# A nanobody against a Nocardia carrier domain

The binder covers a helical face and an adjoining loop on a carrier domain-containing protein from Nocardia asteroides. Every structure and binding outcome here is computed, not measured.

Target sequence: MTHAELVSKLVEILGEVTEGAVPPNVDTTGPQSIRALKLTSVKLLAFMVEVEDVLGIEWDDDMAPDTTASFEALAGYIYRQQQEAGAR

Starting nanobody: DVQLVESGGGLVQPGGSLRLSCAYSGSTVKVYIVDWYRQAPGKERELVAGIPLVAWLPADSTNYADSVKGRFTISRDSAKNTVYLQMNSLKPEDTAVYYCNALSIVNIKEYYYWGQGTQVTVSS

Numbering is sequential along each chain, not by an antibody scheme. All mutations are in the binder, and each variant is compared with the parent sequence, the best design so far.

## The helix face and its neighbouring loop

What does Y32S do in CDR1? Predicted affinity decreases sharply. Tyr32 rests against the target's Leu45 and Val49, whereas the serine variant cannot be placed reliably. Serine is probably too small and polar to cover this hydrophobic patch.

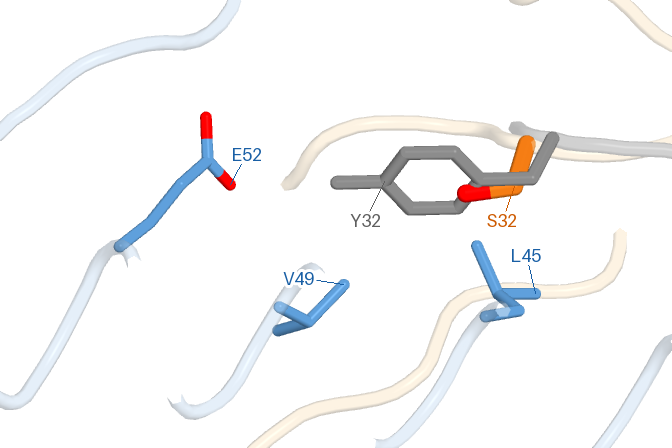
Y32S near target Leu45, Val49 and Glu52, with the old side chain gray, the new one orange and target residues blue. Each close-up shows one of several predicted models, with close polar atoms joined by dashes; the description keeps to bonds found in a majority of the models.

How do A55D in CDR2 and N107R in CDR3 fare together? The modelled interface improves, and both join the parent sequence. Asp55 keeps alanine's backbone hydrogen bond to target Asp61 and its contact with Asp62. Arg107 grazes target Glu50 and Asp53, where asparagine had no steady partner, and the binder's Ile33 and Leu57 gain contact with Leu45. Arginine may suit the acidic surroundings, but neither mutation can be credited alone.

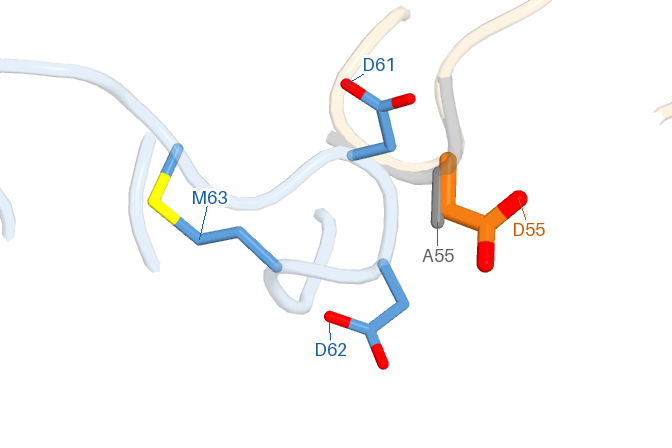
A55D beside target Asp61, Asp62 and Met63.

What follows from I105F in CDR3? Predicted affinity is essentially unchanged, so Ile105 stays. Both side chains lie against target Leu45, Ala46 and Val49, suggesting that this patch accepts either hydrophobic shape.

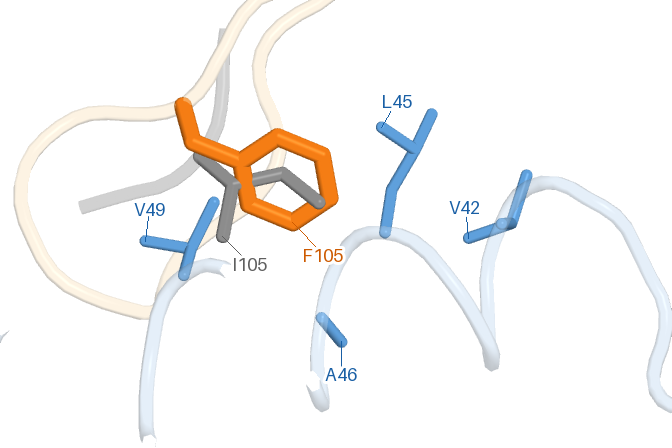
I105F with target Val42, Leu45, Ala46 and Val49.

And D55S? It is predicted to weaken binding. The backbone hydrogen bond to target Asp61 disappears, and serine only skims Asp60 and Asp61. The binder's Val54 and Trp56 also lose contact with Asp61, and Trp56 its packing against Thr68. Aspartate may help shape CDR2, since charge alone would not favor it beside this acidic loop.

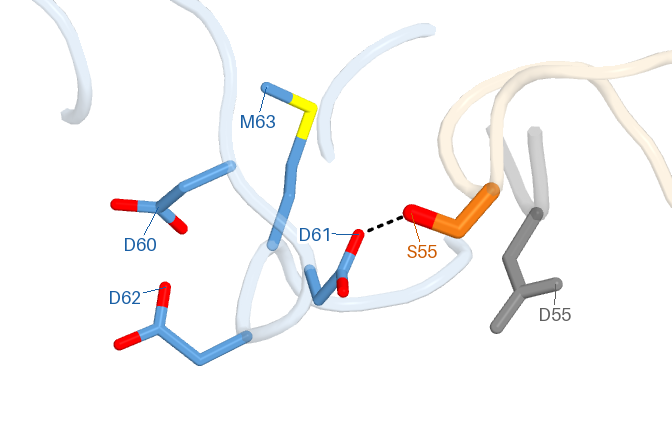
D55S beside target Asp60, Asp61, Asp62 and Met63.

## Around CDR2

What happens when W56S is combined with I108N in CDR3? The modelled interface deteriorates severely, with no dependable pose. In the parent sequence, Trp56 nestles among target Leu45, Met48, Trp59, Asp61, Met63 and Thr68, while Ile108 touches Glu50. Losing the large indole ring is the likelier cause, though the mutations are not separated.

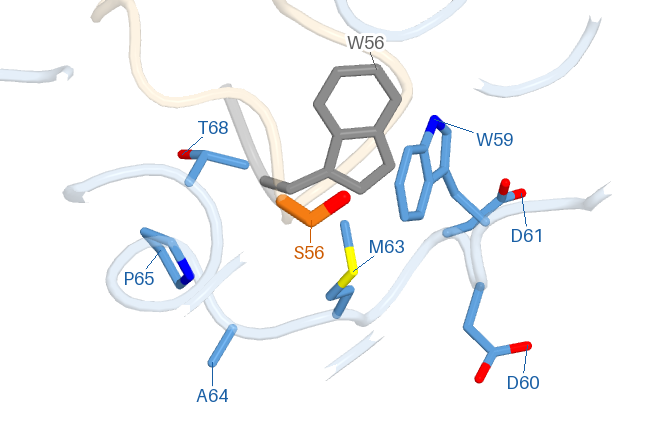
W56S laid onto the earlier pose, with target Trp59, Asp61, Met63 and Thr68.

How does the pair V54T and P58T compare? Predicted affinity decreases greatly. Thr54 touches target Asp61 as valine did, but position 58 moves from Leu44 to Pro65. The binder's Ile33 leaves Leu45, and Trp56 loses its hydrogen bond to Thr68. The more polar residues may seat CDR2 differently, with either or both responsible.

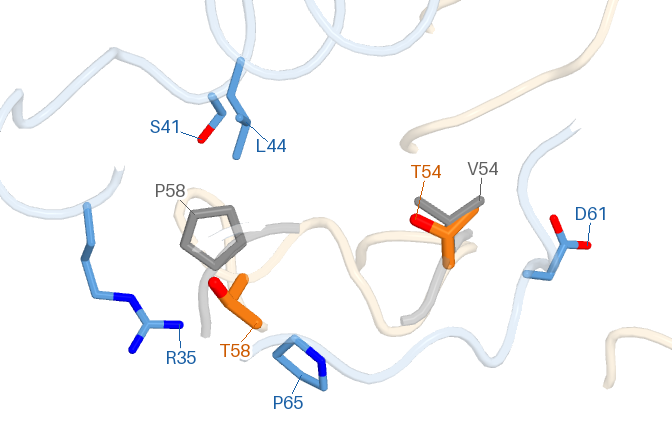
V54T and P58T with target Ser41, Leu44, Asp61 and Pro65.

What about W56L alone? It is predicted to weaken binding substantially. Leucine still reaches target Leu45, Met48 and Trp59, but not Asp61, Met63 or Thr68. Asp61 also loses its salt bridge with the binder's Lys30 and its contacts with Val54 and Asp55. New contacts from Leu57 to target Ser41, and from Ile108 to Glu16 and Val17, do not compensate. Tryptophan apparently ties helix and loop together in a way that a smaller hydrophobic residue cannot.

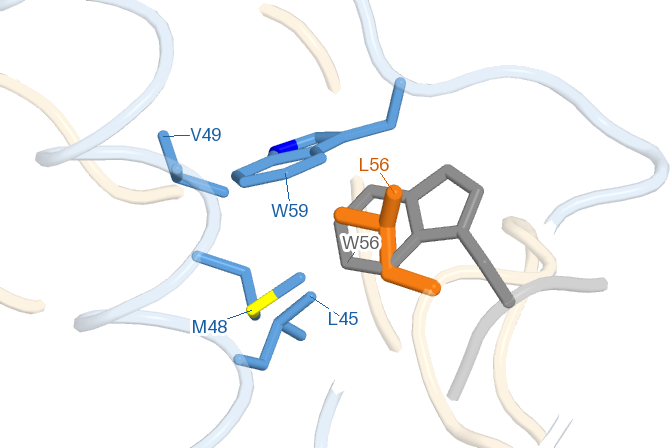
W56L with target Leu45, Met48, Val49 and Trp59, the old binder laid onto the new pose.

What is the effect of Y32F together with W56L? The modelled interface deteriorates markedly. Phe32 preserves the packing against target Leu45 and Val49, but the same links to Asp61 vanish, even as binder Glu110 gains a salt bridge with target Lys43. W56L suffices for a large loss, so this says little about the tyrosine hydroxyl.

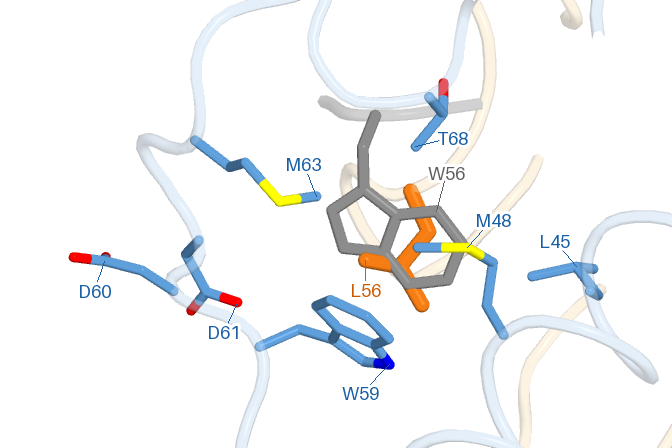
W56L among target Leu45, Met48, Trp59, Asp61 and Met63.

## CDR3 and the flanking contacts

Where do L103N and I105S, both in CDR3, lead? Predicted affinity decreases steeply, and no trustworthy pose emerges. Leu103 covers target Val42 and Leu45, while Ile105 covers Leu45, Ala46 and Val49. Smaller or more polar replacements probably leave this nonpolar stripe poorly matched.

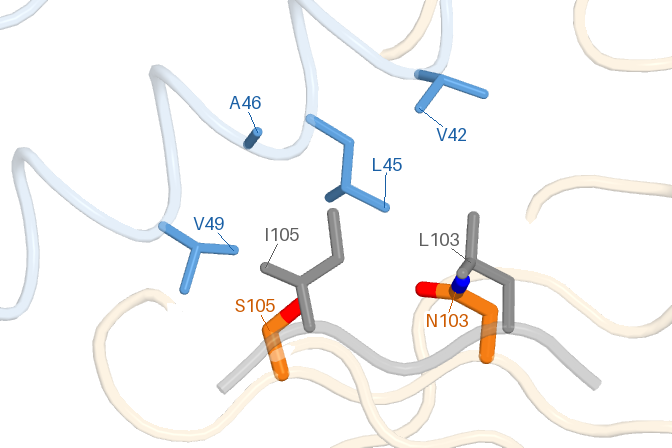
L103N and I105S facing target Val42, Leu45, Ala46 and Val49.

How does Y32M fare alongside D55A? Together they are predicted to weaken binding greatly, leaving the binder's position uncertain. Tyr32 meets target Leu45 and Val49, and Asp55 meets Asp61 and Asp62. The starting design docks with Ala55, which casts suspicion on flexible methionine replacing a flat ring, without isolating it.

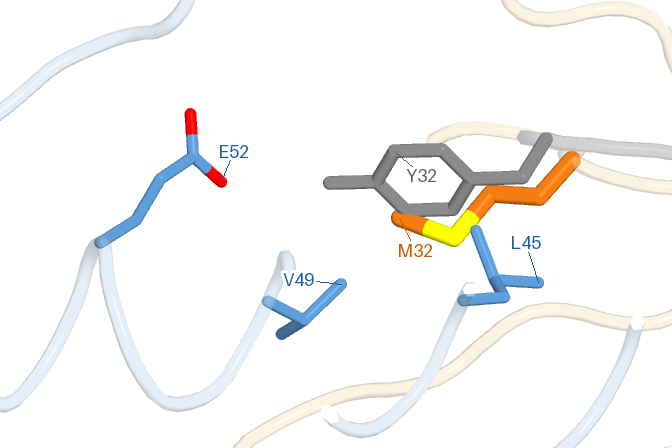
Y32M near target Leu45, Val49 and Glu52.

What does I108R do? Predicted affinity increases, and Arg108 enters the parent sequence. Isoleucine merely leans on target Glu50, whereas arginine keeps that contact and forms salt bridges with Glu50 and Glu16. A long, positive side chain appears to complement this acidic edge.

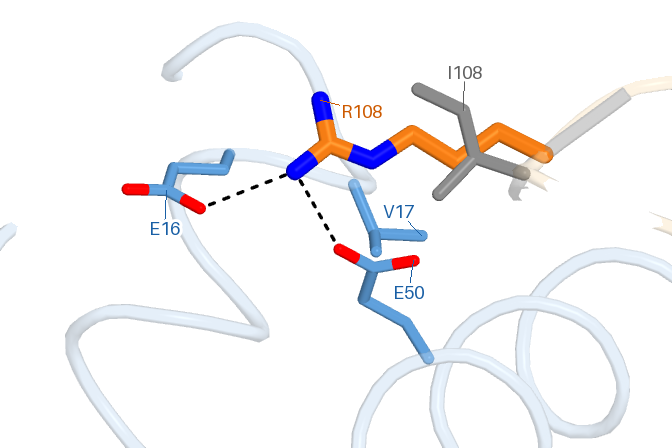
I108R with target Glu16, Val17 and Glu50.

What comes of P58G with R107H? The modelled interface improves, and both are carried forward. Glycine gives up proline's contact with target Leu44 and only brushes Pro65, while His107 grazes Asp53 as arginine did. The binder's Trp56 trades packing against Thr68 for a backbone hydrogen bond with Met63, and Leu103 settles against Val42 and Leu45. Glycine's flexibility may let CDR2 adjust, but histidine's share is unknown.

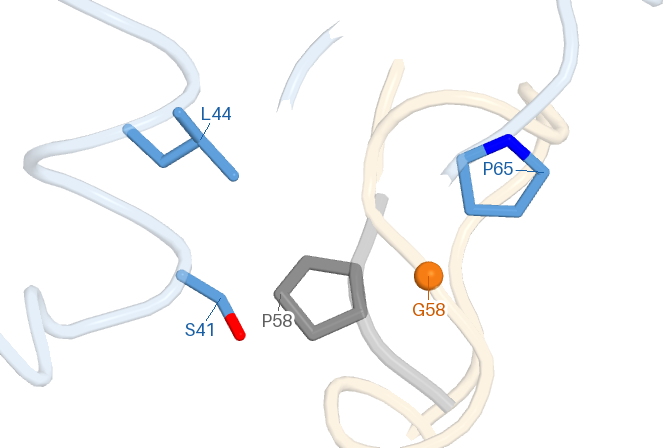
P58G near target Ser41, Leu44 and Pro65.

How do L103A and Y112D, both in CDR3, perform? Predicted affinity decreases considerably. Alanine loses leucine's hold on target Val42 and Leu45, and neither residue at 112 has a steady target contact. Lost hydrophobic cover is a plausible cause, though Asp112 could also disturb CDR3.

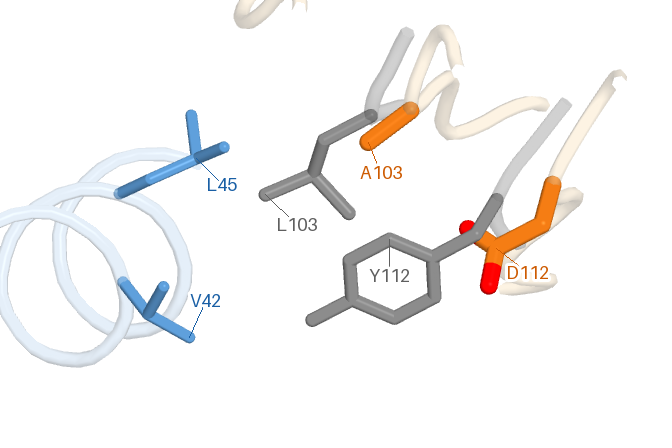
L103A and Y112D with target Val42 and Leu45.

And E110I with Y112D? The modelled interface deteriorates badly, and the pose shifts. Glu110 scarcely reaches target Val42, but Ile110 lies on Leu45, Ala46 and Val49. Position 112 still has no steady partner. The binder's Tyr32 leaves Val49, and Val54 and Asp55 leave Asp61. Isoleucine may compete for an already covered patch, although Y112D, shared with the previous variant, could contribute to both losses.

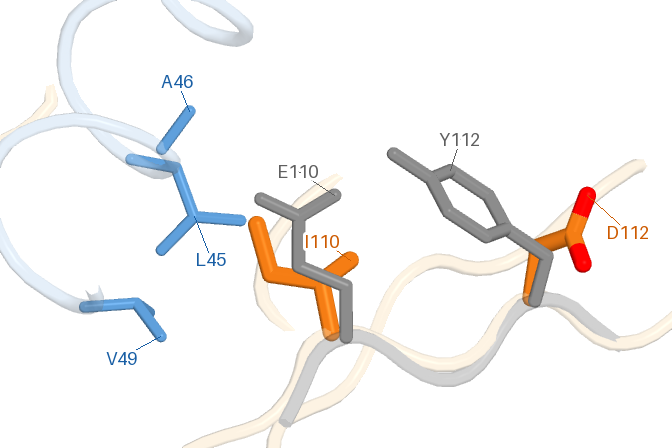
E110I and Y112D with target Leu45, Ala46 and Val49, the old binder laid onto the new pose.

## CDR2 and the edges of the site

What results from Y32L with L57Y in CDR2? Predicted affinity decreases sharply, and the variant has no reliable placement. Tyr32 covers target Leu45 and Val49, while Leu57 covers Leu44 and Leu45. Removing a ring at one position and adding one at the other may spoil the fit around Leu45.

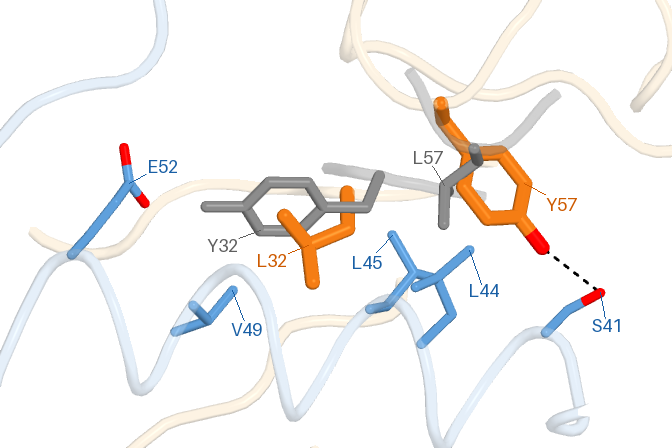
Y32L and L57Y with target Ser41, Leu44, Leu45 and Val49.

What do D55S and R108I do together? They are predicted to weaken binding by a wide margin. Here serine keeps the backbone hydrogen bond to target Asp61 and adds bonds to the backbone of Asp61 and Met63. However, the binder's Trp56 loses its backbone bond with Met63, and Ile108 cannot form the Glu50 salt bridge. Both residues also ranked below their alternatives when compared singly, so both probably contribute.

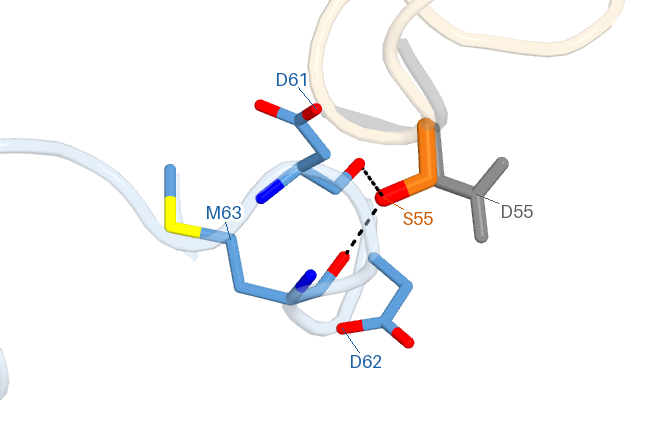
D55S beside target Asp61, Asp62 and Met63.

How does D55E fare with E110T? The modelled interface deteriorates. Glu55 keeps the backbone bond to target Asp61 but brings its negative charge close to Asp62. Thr110 loses glutamate's faint touch on Val42, and the binder's Leu103 slips off Val42 and Leu45. Repulsion from the longer acid is plausible, though not isolated.

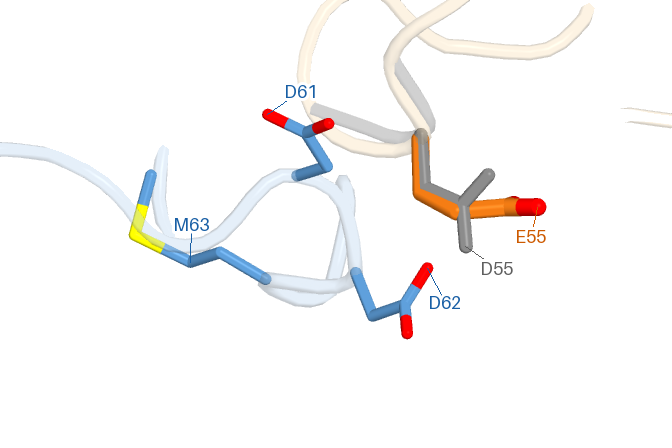
D55E beside target Asp61, Asp62 and Met63.

What about L57Y with G58Y? Predicted affinity decreases greatly. Tyr57 leaves target Leu44 and hydrogen-bonds to Ser41, while Tyr58 packs against Ser41 and Leu44 and bonds to the Leu39 backbone. Meanwhile the binder's framework Ser61 loses its hydrogen bond to Ser41, and Leu103 loses Val42 and Leu45. The rings seem to make new contacts at the expense of established ones.

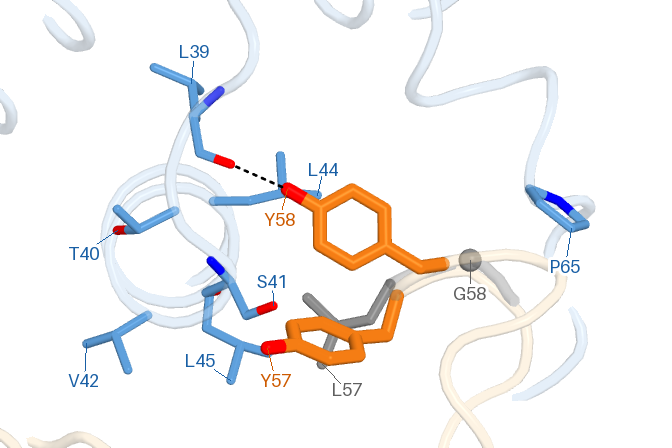
L57Y and G58Y with target Leu39, Ser41, Leu44 and Leu45.

What is the effect of L57F with R108Y? The modelled interface deteriorates substantially. Phe57 retains target Leu44 and Leu45 and adds Ser41, while Tyr108 touches Val17 and Glu50 without a salt bridge. The binder's Ser61 loses its bond to Ser41, Trp56 its backbone bond to Met63, and Leu103 its contact with Val42. Crowding, lost charge pairing or both could explain this.

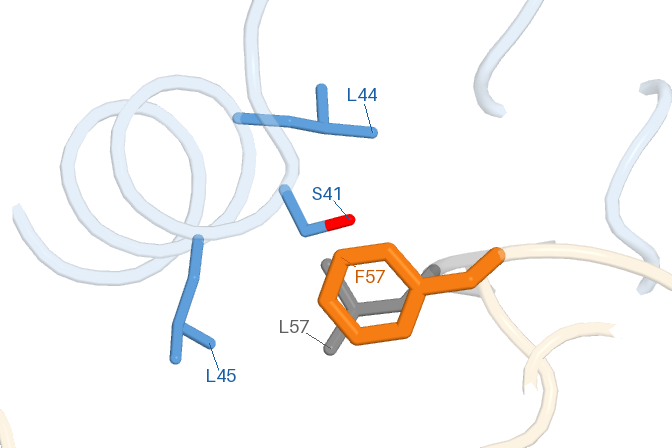
L57F with target Ser41, Leu44 and Leu45.

## The whole interface

The best design carries A55D, P58G, N107H and I108R. Its predicted binding is far stronger than that of the starting nanobody, and its interface is modelled with confidence.

Final sequence: DVQLVESGGGLVQPGGSLRLSCAYSGSTVKVYIVDWYRQAPGKERELVAGIPLVDWLGADSTNYADSVKGRFTISRDSAKNTVYLQMNSLKPEDTAVYYCNALSIVHRKEYYYWGQGTQVTVSS

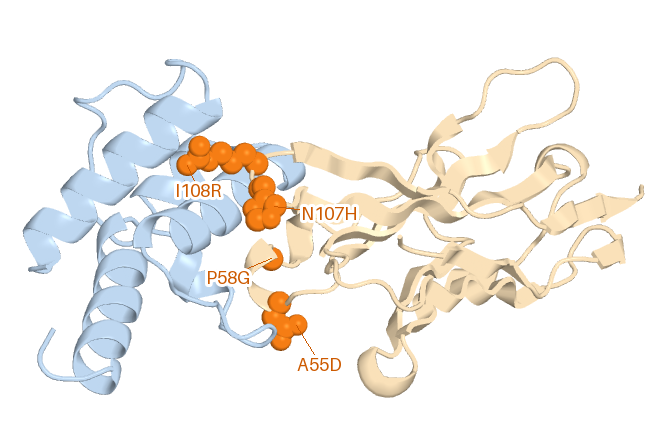
The final complex, with the target pale blue, the binder pale orange and side chains that differ from the start as orange spheres.

## What this target wants

The predictions favor hydrophobic cover around target Leu45, supplied by the binder's Tyr32, Ile33, Leu57, Leu103 and Ile105, with phenylalanine about equally suitable at 105. They favor tryptophan at 56, spanning the helix and the loop around Trp59 and Met63. Target Asp61 is held by a salt bridge from Lys30, packing from Val54 and a backbone bond from Asp55, where aspartate outperforms serine. Arginine at 108 pairs with target Glu50, and framework Ser61 bonds to Ser41. Gly58 and His107 are favored as a pair.

The predictions argue against serine at binder position 32, a smaller side chain at 56 and loss of the positive charge at 108. With less certainty, because they appear only in combinations, they also disfavor small or polar residues at 103 and 105, rings at 57 and 58, glutamate at 55 and aspartate at 112. New contacts tend not to improve predicted binding when they displace those around target Leu45 and Asp61.